# Refining a minibinder against pyroglutamyl-peptidase I

The starting design is a helical minibinder of 90 residues, set against pyroglutamyl-peptidase I. All structures and binding effects here are computed predictions, not experimental measurements.

Target sequence: MPPAVIAAHQQEEPNASTSAVAQHPHHRPHRIFKVYVTGFGSFEGITENASFHVAAHLPSTLDKKYTSHASDAIKAQDLHVEITGHPTPVTVAYATVEELVPKLYEELVDVDLFVHIGVAPFDYYQVETRARRRPYGPPEGKPDGRKDVDGKWPVDNSADRAARGKVPDEVSEIVTGLDVAGICETLAGIYRDENAEGNADWEAPRVSDDAGLYLCEFILYNSMAEAVYGAGYKTGQLESKPVSDPEARPPSTSRAVFIHIPSDTEEKSLEKSVESVKRIIGAIAVQRVS

Starting design: MSEREREALRELEARLREFPLDGRRGVMLMARRHAPRLSPEVREALEAVGARVEALPDRGGPPNKQEMIDAADAFLLRVLGSGHAAELFV

This is the structural model for those sequences.
């Protein structure tokens, strides 16, 4: 989506700076990029889920250093990133996600990015590029596989939240509009420079196209589906209209991202995860406003 | 330790030898989360499997998430009577 429509609309206001003399601007507009973050709650074998801990410990305002890689043009916009964490852990249940996600999109129409965080059994970070519609049912030979904490599977073993909007039948997955490879490459460059200075041992997040076909992938699918086919379709506040072509990548699929973090709940690991998520959010914000 | 448990451990080890290091470590973390439900003998044998497979050279490349889930679930199903992909990515 070209930003020219917004810029042209803003330029239609009377502008005293077209006069012969411009004074010191006292009120330079700043650009606010709003982020809403969720993390999951306890699950069998997990008494404390690192993803909610991270979501709950993100700062309400991201330090400018996390967007310092932005171009001079973007820095001139005085970009502010505001982060709100969902106040409770998301129960690891399909019905909970199906109820929550439409409500979030209906109520938080001014959020530019929904960040869903979940844990994986790795010591590195991943940013997901897509979410599959199905199958969320038991795999062959695993009659209890993919059951949520309530012992349930979603209807038809699919991530089809029907109440707010209808995903066309031919859609089998929703692909992000974010340039995730670009996000990861940007961070790799930053980390390479920092590591060469001897200050850290950071590894850039990895691109992933497999969110695991469980609640992590399920919430990402529902979130992107709401962004394209749901709340924006009903409220009219999104930049783009819902898209019937499954191969199209409308800008609205850039409104959601899933980040996998290590499951380790030791304090040092949690601090590293908070830092990594802040860095990823900053890189996404820069990409989105560029 | 039962023959079923021995076979499960052998199958787990055989699968893990085909994985990159990150995958071997991830599957071992998945299995270890259930250590309190495992007998002491199975826990000890599981740690021995981990020691062997994690010492193997890293062949590189990203691990395949579905193969990791399958490996962990196959082991847990054989030993505990249930396997849950949910225990792996939440």
């Amino acid at each position: 989506m070209p930003p020219a429509v917004i810029a042209a609309h803003q330029q239609e206001e009377p502008n005293a700076s077209t006069s012969a003399v411009a004074q010191h601007p006292h009120h330079r507009p700043h650009r606010i990029f709003k982020v809403y973050v969720t993390g999951f709650g306890s699950f069998e074998g997990i008494t404390e889920n690192a993803s909610f801990h991270v979501a709950a410990h993100l700062p309400s305002t991201l330090d400018k250093k996390y967007t310092s890689h932005a171009s001079d043009a973007i820095k001139a916009q005085d970009l502010h990133v505001e982060i709100t964490g969902h106040p409770t852990p998301v129960t690891v249940a399909y019905a909970t996600v199906e109820e929550l996600v439409p409500k979030l999109y209906e109520e938080l129409v001014d959020v530019d990015l929904f960040v869903h965080i979940g844990v994986a059994p790795f010591d590195y970070y991943q940013v997901e590029t897509r979410a599959r519609r199905r199958p969320y049912g038991p795999p062959e030979g695993k009659p209890d596989g993919r059951k949520d904490v309530d012992g349930k599977w979603p209807v038809d073993n699919s991530a089809d939240r029907a109440a707010r909007g209808k995903v066309p039948d031919e859609v089998s997955e929703i692909v992000t509009g974010l340039d995730v490879a670009g996000i990861c490459e940007t961070l790799a460059g930053i980390y390479r420079d920092e590591n060469a200075e001897g200050n850290a041992d950071w590894e850039a997040p990895r691109v992933s196209d497999d969110a695991g076909l469980y609640l992590c992938e399920f919430i990402l699918y529902n979130s992107m589906a709401e962004a394209v086919y749901g709340a924006g379709y009903k409220t009219g506040q999104l930049e783009s209209k819902p898209v019937s072509d499954p191969e199209a990548r409308p800008p609205s699929t850039s409104r959601a991202v899933f980040i996998h973090i290590p499951s380790d709940t030791e304090e040092k690991s949690l601090e590293k995860s908070v830092e990594s998520v802040k860095r990823i959010i900053g890189a996404i914000a820069v990409q989105r406003v560029s | 330790m039962s023959e079923r448990e021995r076979e499960a451990l052998r199958e787990l080890e055989a699968r893990l030898r085909e994985f990159p290091l990150d995958g071997r470590r991830g599957v071992m973390l998945m299995a270890r989360r259930h250590a309190p439900r495992l007998s002491p003998e199975v826990r000890e044998a599981l740690e021995a499997v981990g020691a062997r497979v994690e010492a193997l050279p890293d062949r590189g490349g990203p691990p395949n998430k579905q193969e990791m889930i399958d490996a962990a679930d196959a082991f847990l199903l054989r030993v505990l009577g249930s396997g849950h992909a949910a225990e792996l990515f939440v």

The binder rests mainly on target loops. From its second helix, Leu29 and Met30 lie against target Pro121, and Asp22 forms a salt bridge with target Arg206. From its fourth helix, Lys65 reaches target Gln126, Glu128, Ser208 and Asp210. In its tail, Phe89 covers target Ala120, Pro121 and Phe122, while Val90 pairs backbones with target Val119.

Each trial is compared with the baseline, the best design so far.

## Trial 1: R37N

The R37N variant and the baseline are predicted to bind about equally well. Binder position 37, in the second helix, makes no lasting target contact as arginine or asparagine, which probably explains the indifference. The baseline stands.

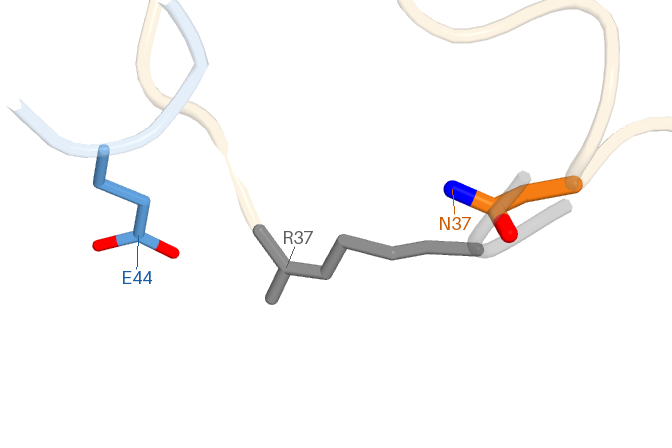
R37N near target Glu44, with the old side chain gray, the new one orange and target residues blue. Here and below, any dashes link polar atoms that lie close in one sampled model; the text goes by what most predictions agree on, which may be fewer bonds.

## Trial 2: R37M

In the prediction, R37M makes little difference to binding. Methionine also finds no steady partner, so charged, polar and nonpolar side chains all appear tolerated here. Arg37 stays.

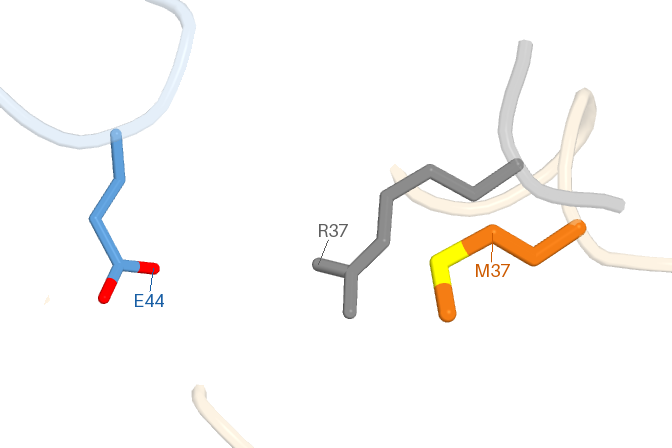
R37M near target Glu44.

## Trial 3: I69N

Following I69N, the binder is predicted to bind much more tightly. Ile69, in the fourth helix, only grazes target Lys142 and Gly212, and Asn69 has no persistent contact. Nearby, binder Pro63 settles on target Phe122, while binder Lys65 shifts its packing from Phe122 to target Gly212. Removing a branched, nonpolar side chain may let this region seat better, though the contacts hardly explain so large a gain. I69N enters the baseline.

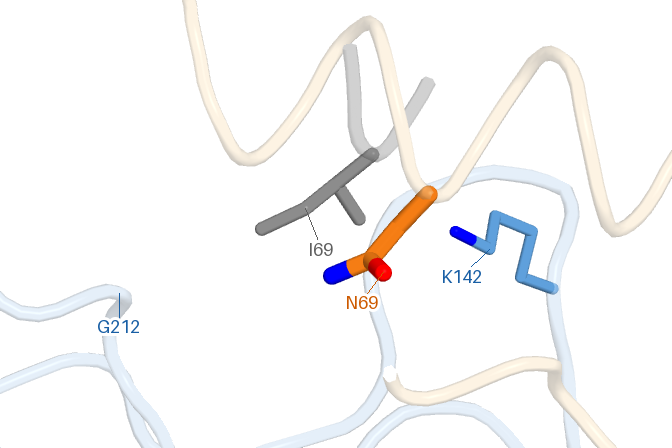
I69N beside target Lys142 and Gly212.

## Trial 4: P63K and V90E

The complex bearing P63K and V90E is predicted to be far looser than the baseline's, and its arrangement is uncertain. Binder Pro63 is a rigid loop residue resting on target Phe122. Binder Val90 nestles against target Phe43, Val92 and Tyr214. Both replacements put charge where nonpolar packing served, so either could be responsible. Neither is kept.

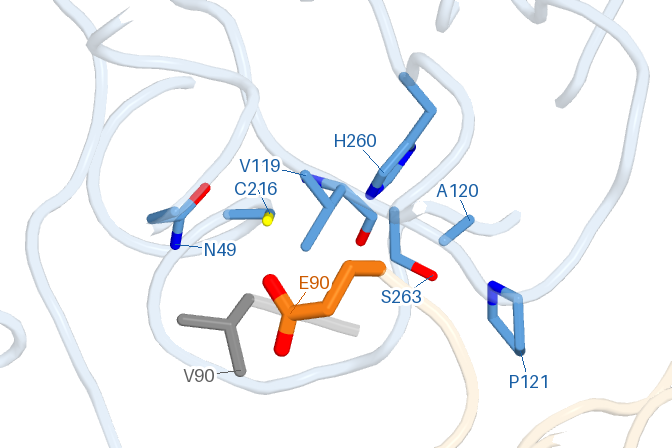
V90E overlaid on the baseline pose, with target residues including Val119, Cys216 and His260.

## Trial 5: H84R

Against the baseline, the H84R variant is predicted to bind far more weakly, and it has no reliable placement on the target. His84, in the binder's tail loop, has no steady target contact in this baseline, so the contacts leave the loss unexplained. The histidine stays.

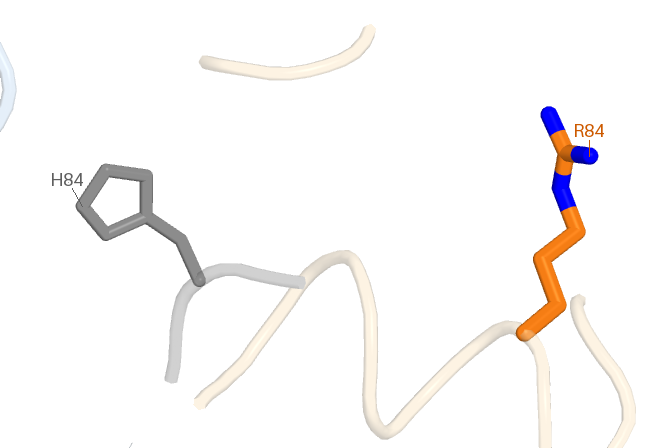
H84R overlaid on the baseline pose, with no target residue near enough to draw.

## Trial 6: K65R

By computation, K65R is a large loss for binding. Binder Lys65 forms a salt bridge with target Glu128 and hydrogen bonds to target Gln126 and the Asp210 backbone. The arginine variant yields no dependable pose. Charge is preserved, so the broad, flat guanidinium group may simply not fit a site suited to a compact amine. Lys65 is retained.

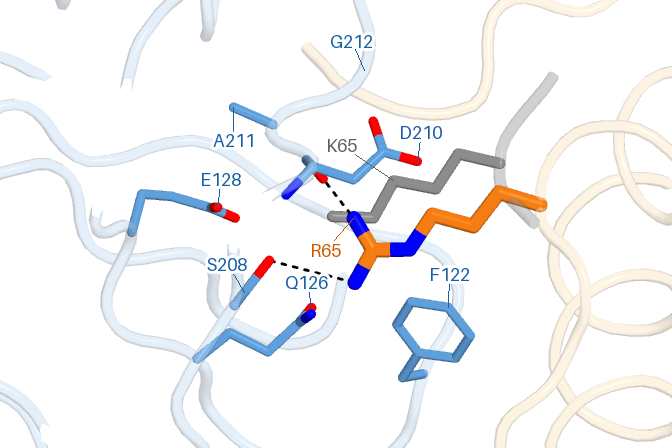
K65R among target residues including Gln126, Glu128, Ser208 and Asp210.

## Trial 7: L29K

With L29K, the binder is expected to hold the target more tightly. Leu29, in the second helix, lies against target Pro121. Lysine preserves that contact and adds a salt bridge with target Asp264. The gain plausibly reflects its dual character, a hydrocarbon stem for packing and a charged tip for pairing. L29K is carried forward.

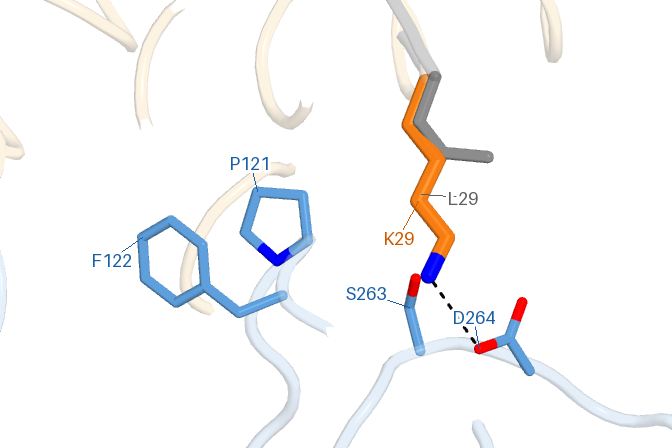
L29K with target Pro121, Phe122, Ser263 and Asp264.

## Trial 8: N64S

The complex bearing N64S is likely, on prediction, to be far looser, and no trustworthy pose emerges. Binder Asn64 only brushes target Asp210, too little to explain the result. It directly precedes the fourth helix and may help position binder Lys65 in a way serine cannot. The baseline is unchanged.

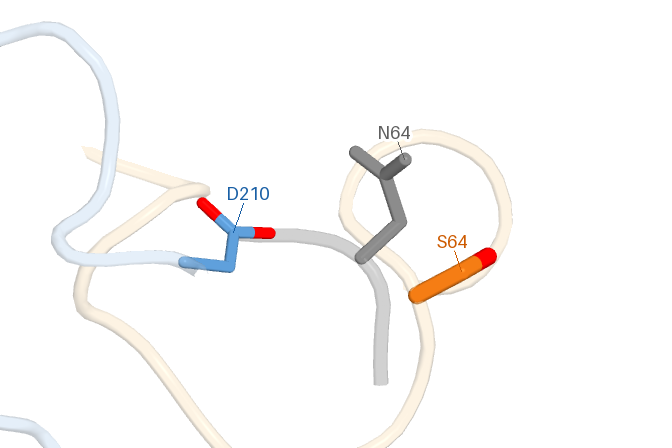
N64S beside target Asp210.

## Trial 9: R15Y

Set beside the baseline, the R15Y variant has far weaker predicted binding. Arg15, in the binder's first helix, lies near target Lys142, another positive charge. Tyrosine would remove that apparent repulsion, yet the variant cannot be placed with confidence. The contacts offer no reason, and Arg15 stays.

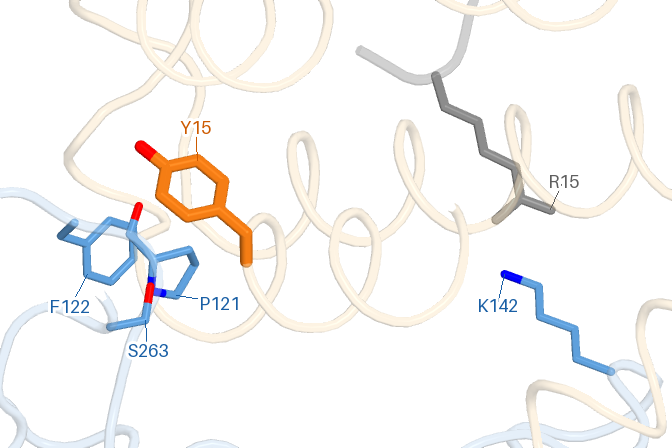
R15Y overlaid on the baseline pose, with target Pro121, Phe122, Lys142 and Ser263.

## Trial 10: P63I and L88R

Together, P63I and L88R amount to a large predicted loss. Binder Ile63 still rests on target Phe122, as proline does. In the tail, Leu88 lies against target Pro121, whereas Arg88 instead forms a salt bridge with target Glu44 and a hydrogen bond with target Tyr214. These bonds may not repay the lost packing, or the loop may need proline's rigidity; the trial cannot separate the two. Both replacements are dropped.

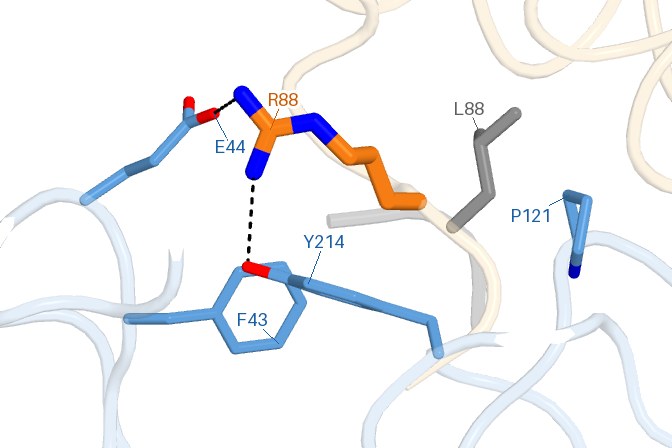
L88R with target Phe43, Glu44, Pro121 and Tyr214.

## Trial 11: R33Y

After R33Y, the binder is predicted to bind less tightly. Arg33, in the second helix, lightly touches target Ile46 and Ser263, while tyrosine packs against target Gly45 and Ile46. Elsewhere, contacts are traded: binder Asp70 gains a salt bridge with target Lys142, but binder Asp22 loses its hydrogen bond to target Tyr124. The rigid ring may improve local packing at the expense of overall fit. Arg33 remains.

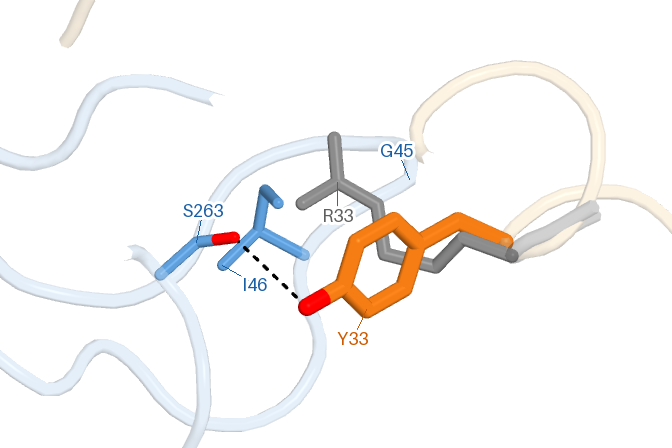
R33Y with target Gly45, Ile46 and Ser263.

## Trial 12: R15N and H84S

The complex bearing R15N and H84S is predicted to be much looser. Binder His84 touches target Phe43 in the present baseline, but neither Ser84 nor Asn15 holds a target contact. The binder shifts, and its Lys65 loses a hydrogen bond to target Ser208. Again, removing the positive charge near target Lys142 brings no evident benefit, though neither replacement can be blamed alone. Neither is adopted.

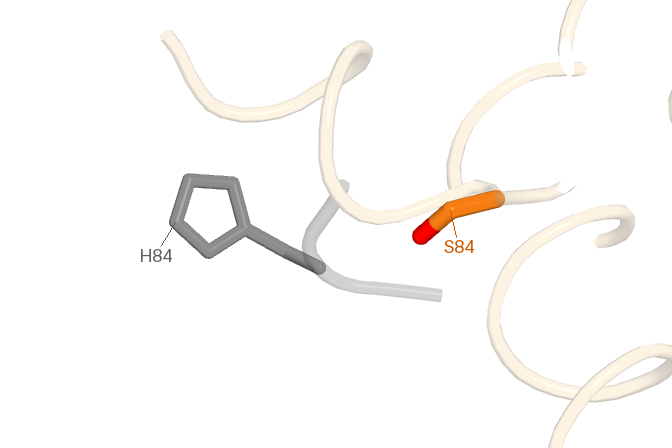
H84S with the baseline binder overlaid on the new pose and no target residue near enough to draw.

## Trial 13: K65Q

Compared with the baseline, the K65Q variant is predicted to bind far more weakly. Glutamine still contacts target Asp210 but loses the salt bridge with target Glu128 and the hydrogen bonds to target Gln126 and Ser208. Taken with K65R, this suggests that the site needs both lysine's charge and its slender shape. Lys65 stays.

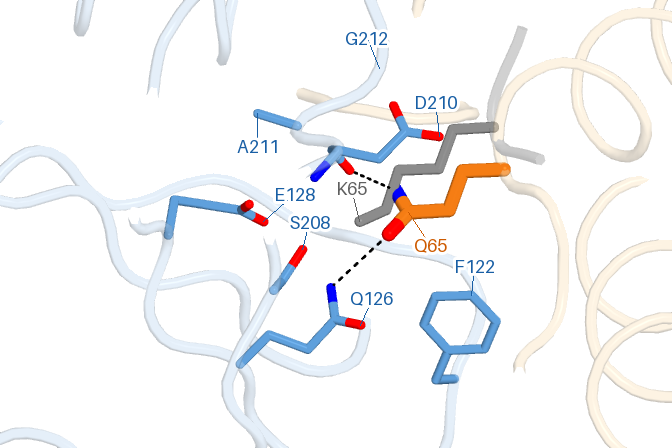
K65Q among target residues including Gln126, Glu128, Ser208 and Asp210.

## Trial 14: A85S and L88M

As modelled, A85S with L88M is a gain for binding. Binder Ala85 has no steady contact, whereas Ser85 lies against target Phe43 and hydrogen bonds through its backbone to target Glu44. Binder Met88 preserves leucine's packing on target Pro121. The tail may now sit more snugly, but the credit cannot be divided. Both replacements are kept.

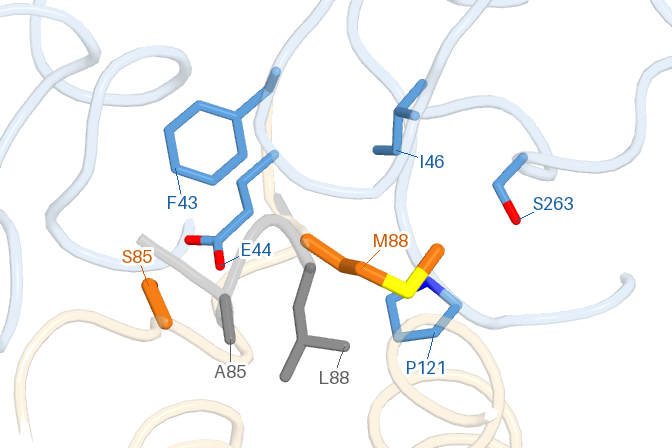
A85S and L88M with target Phe43, Glu44, Ile46, Pro121 and Ser263.

## What the target wants from a binder

The best design carries L29K, I69N, A85S and L88M, and is predicted to bind far better than the start, with a confidently modelled interface.

Final design: MSEREREALRELEARLREFPLDGRRGVMKMARRHAPRLSPEVREALEAVGARVEALPDRGGPPNKQEMNDAADAFLLRVLGSGHSAEMFV

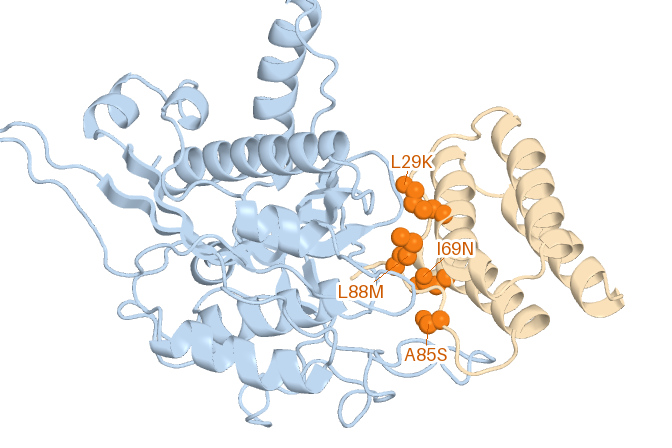
The final complex, with the target pale blue, the binder pale orange and the changed side chains as orange spheres.

The predictions favor nonpolar cover for target Pro121 and Phe122, supplied by binder Pro63, Met68, Met88 and Phe89, with binder Val90 against target Val92 and Tyr214. Around this patch they favor well-placed charges: lysine at binder position 65 for target Glu128, and lysine at 29 for target Asp264. Binder Asp22 and Asp70 also pair with target Arg206 and Lys142, though neither is tested by replacement. Asparagine is preferred to isoleucine at binder position 69, and Ser85 is favored in combination with Met88. Position 37 is tolerant early on, although its arginine pairs with target Glu44 in the final model.

The predictions argue against arginine or glutamine at binder position 65 and tyrosine at 33. Charges at 63, 88 and 90 fare badly too, though each is tried only alongside another replacement. Binder Arg15, Asn64 and His84 are best left in place, since even residues with sparse contacts can matter greatly to predicted binding.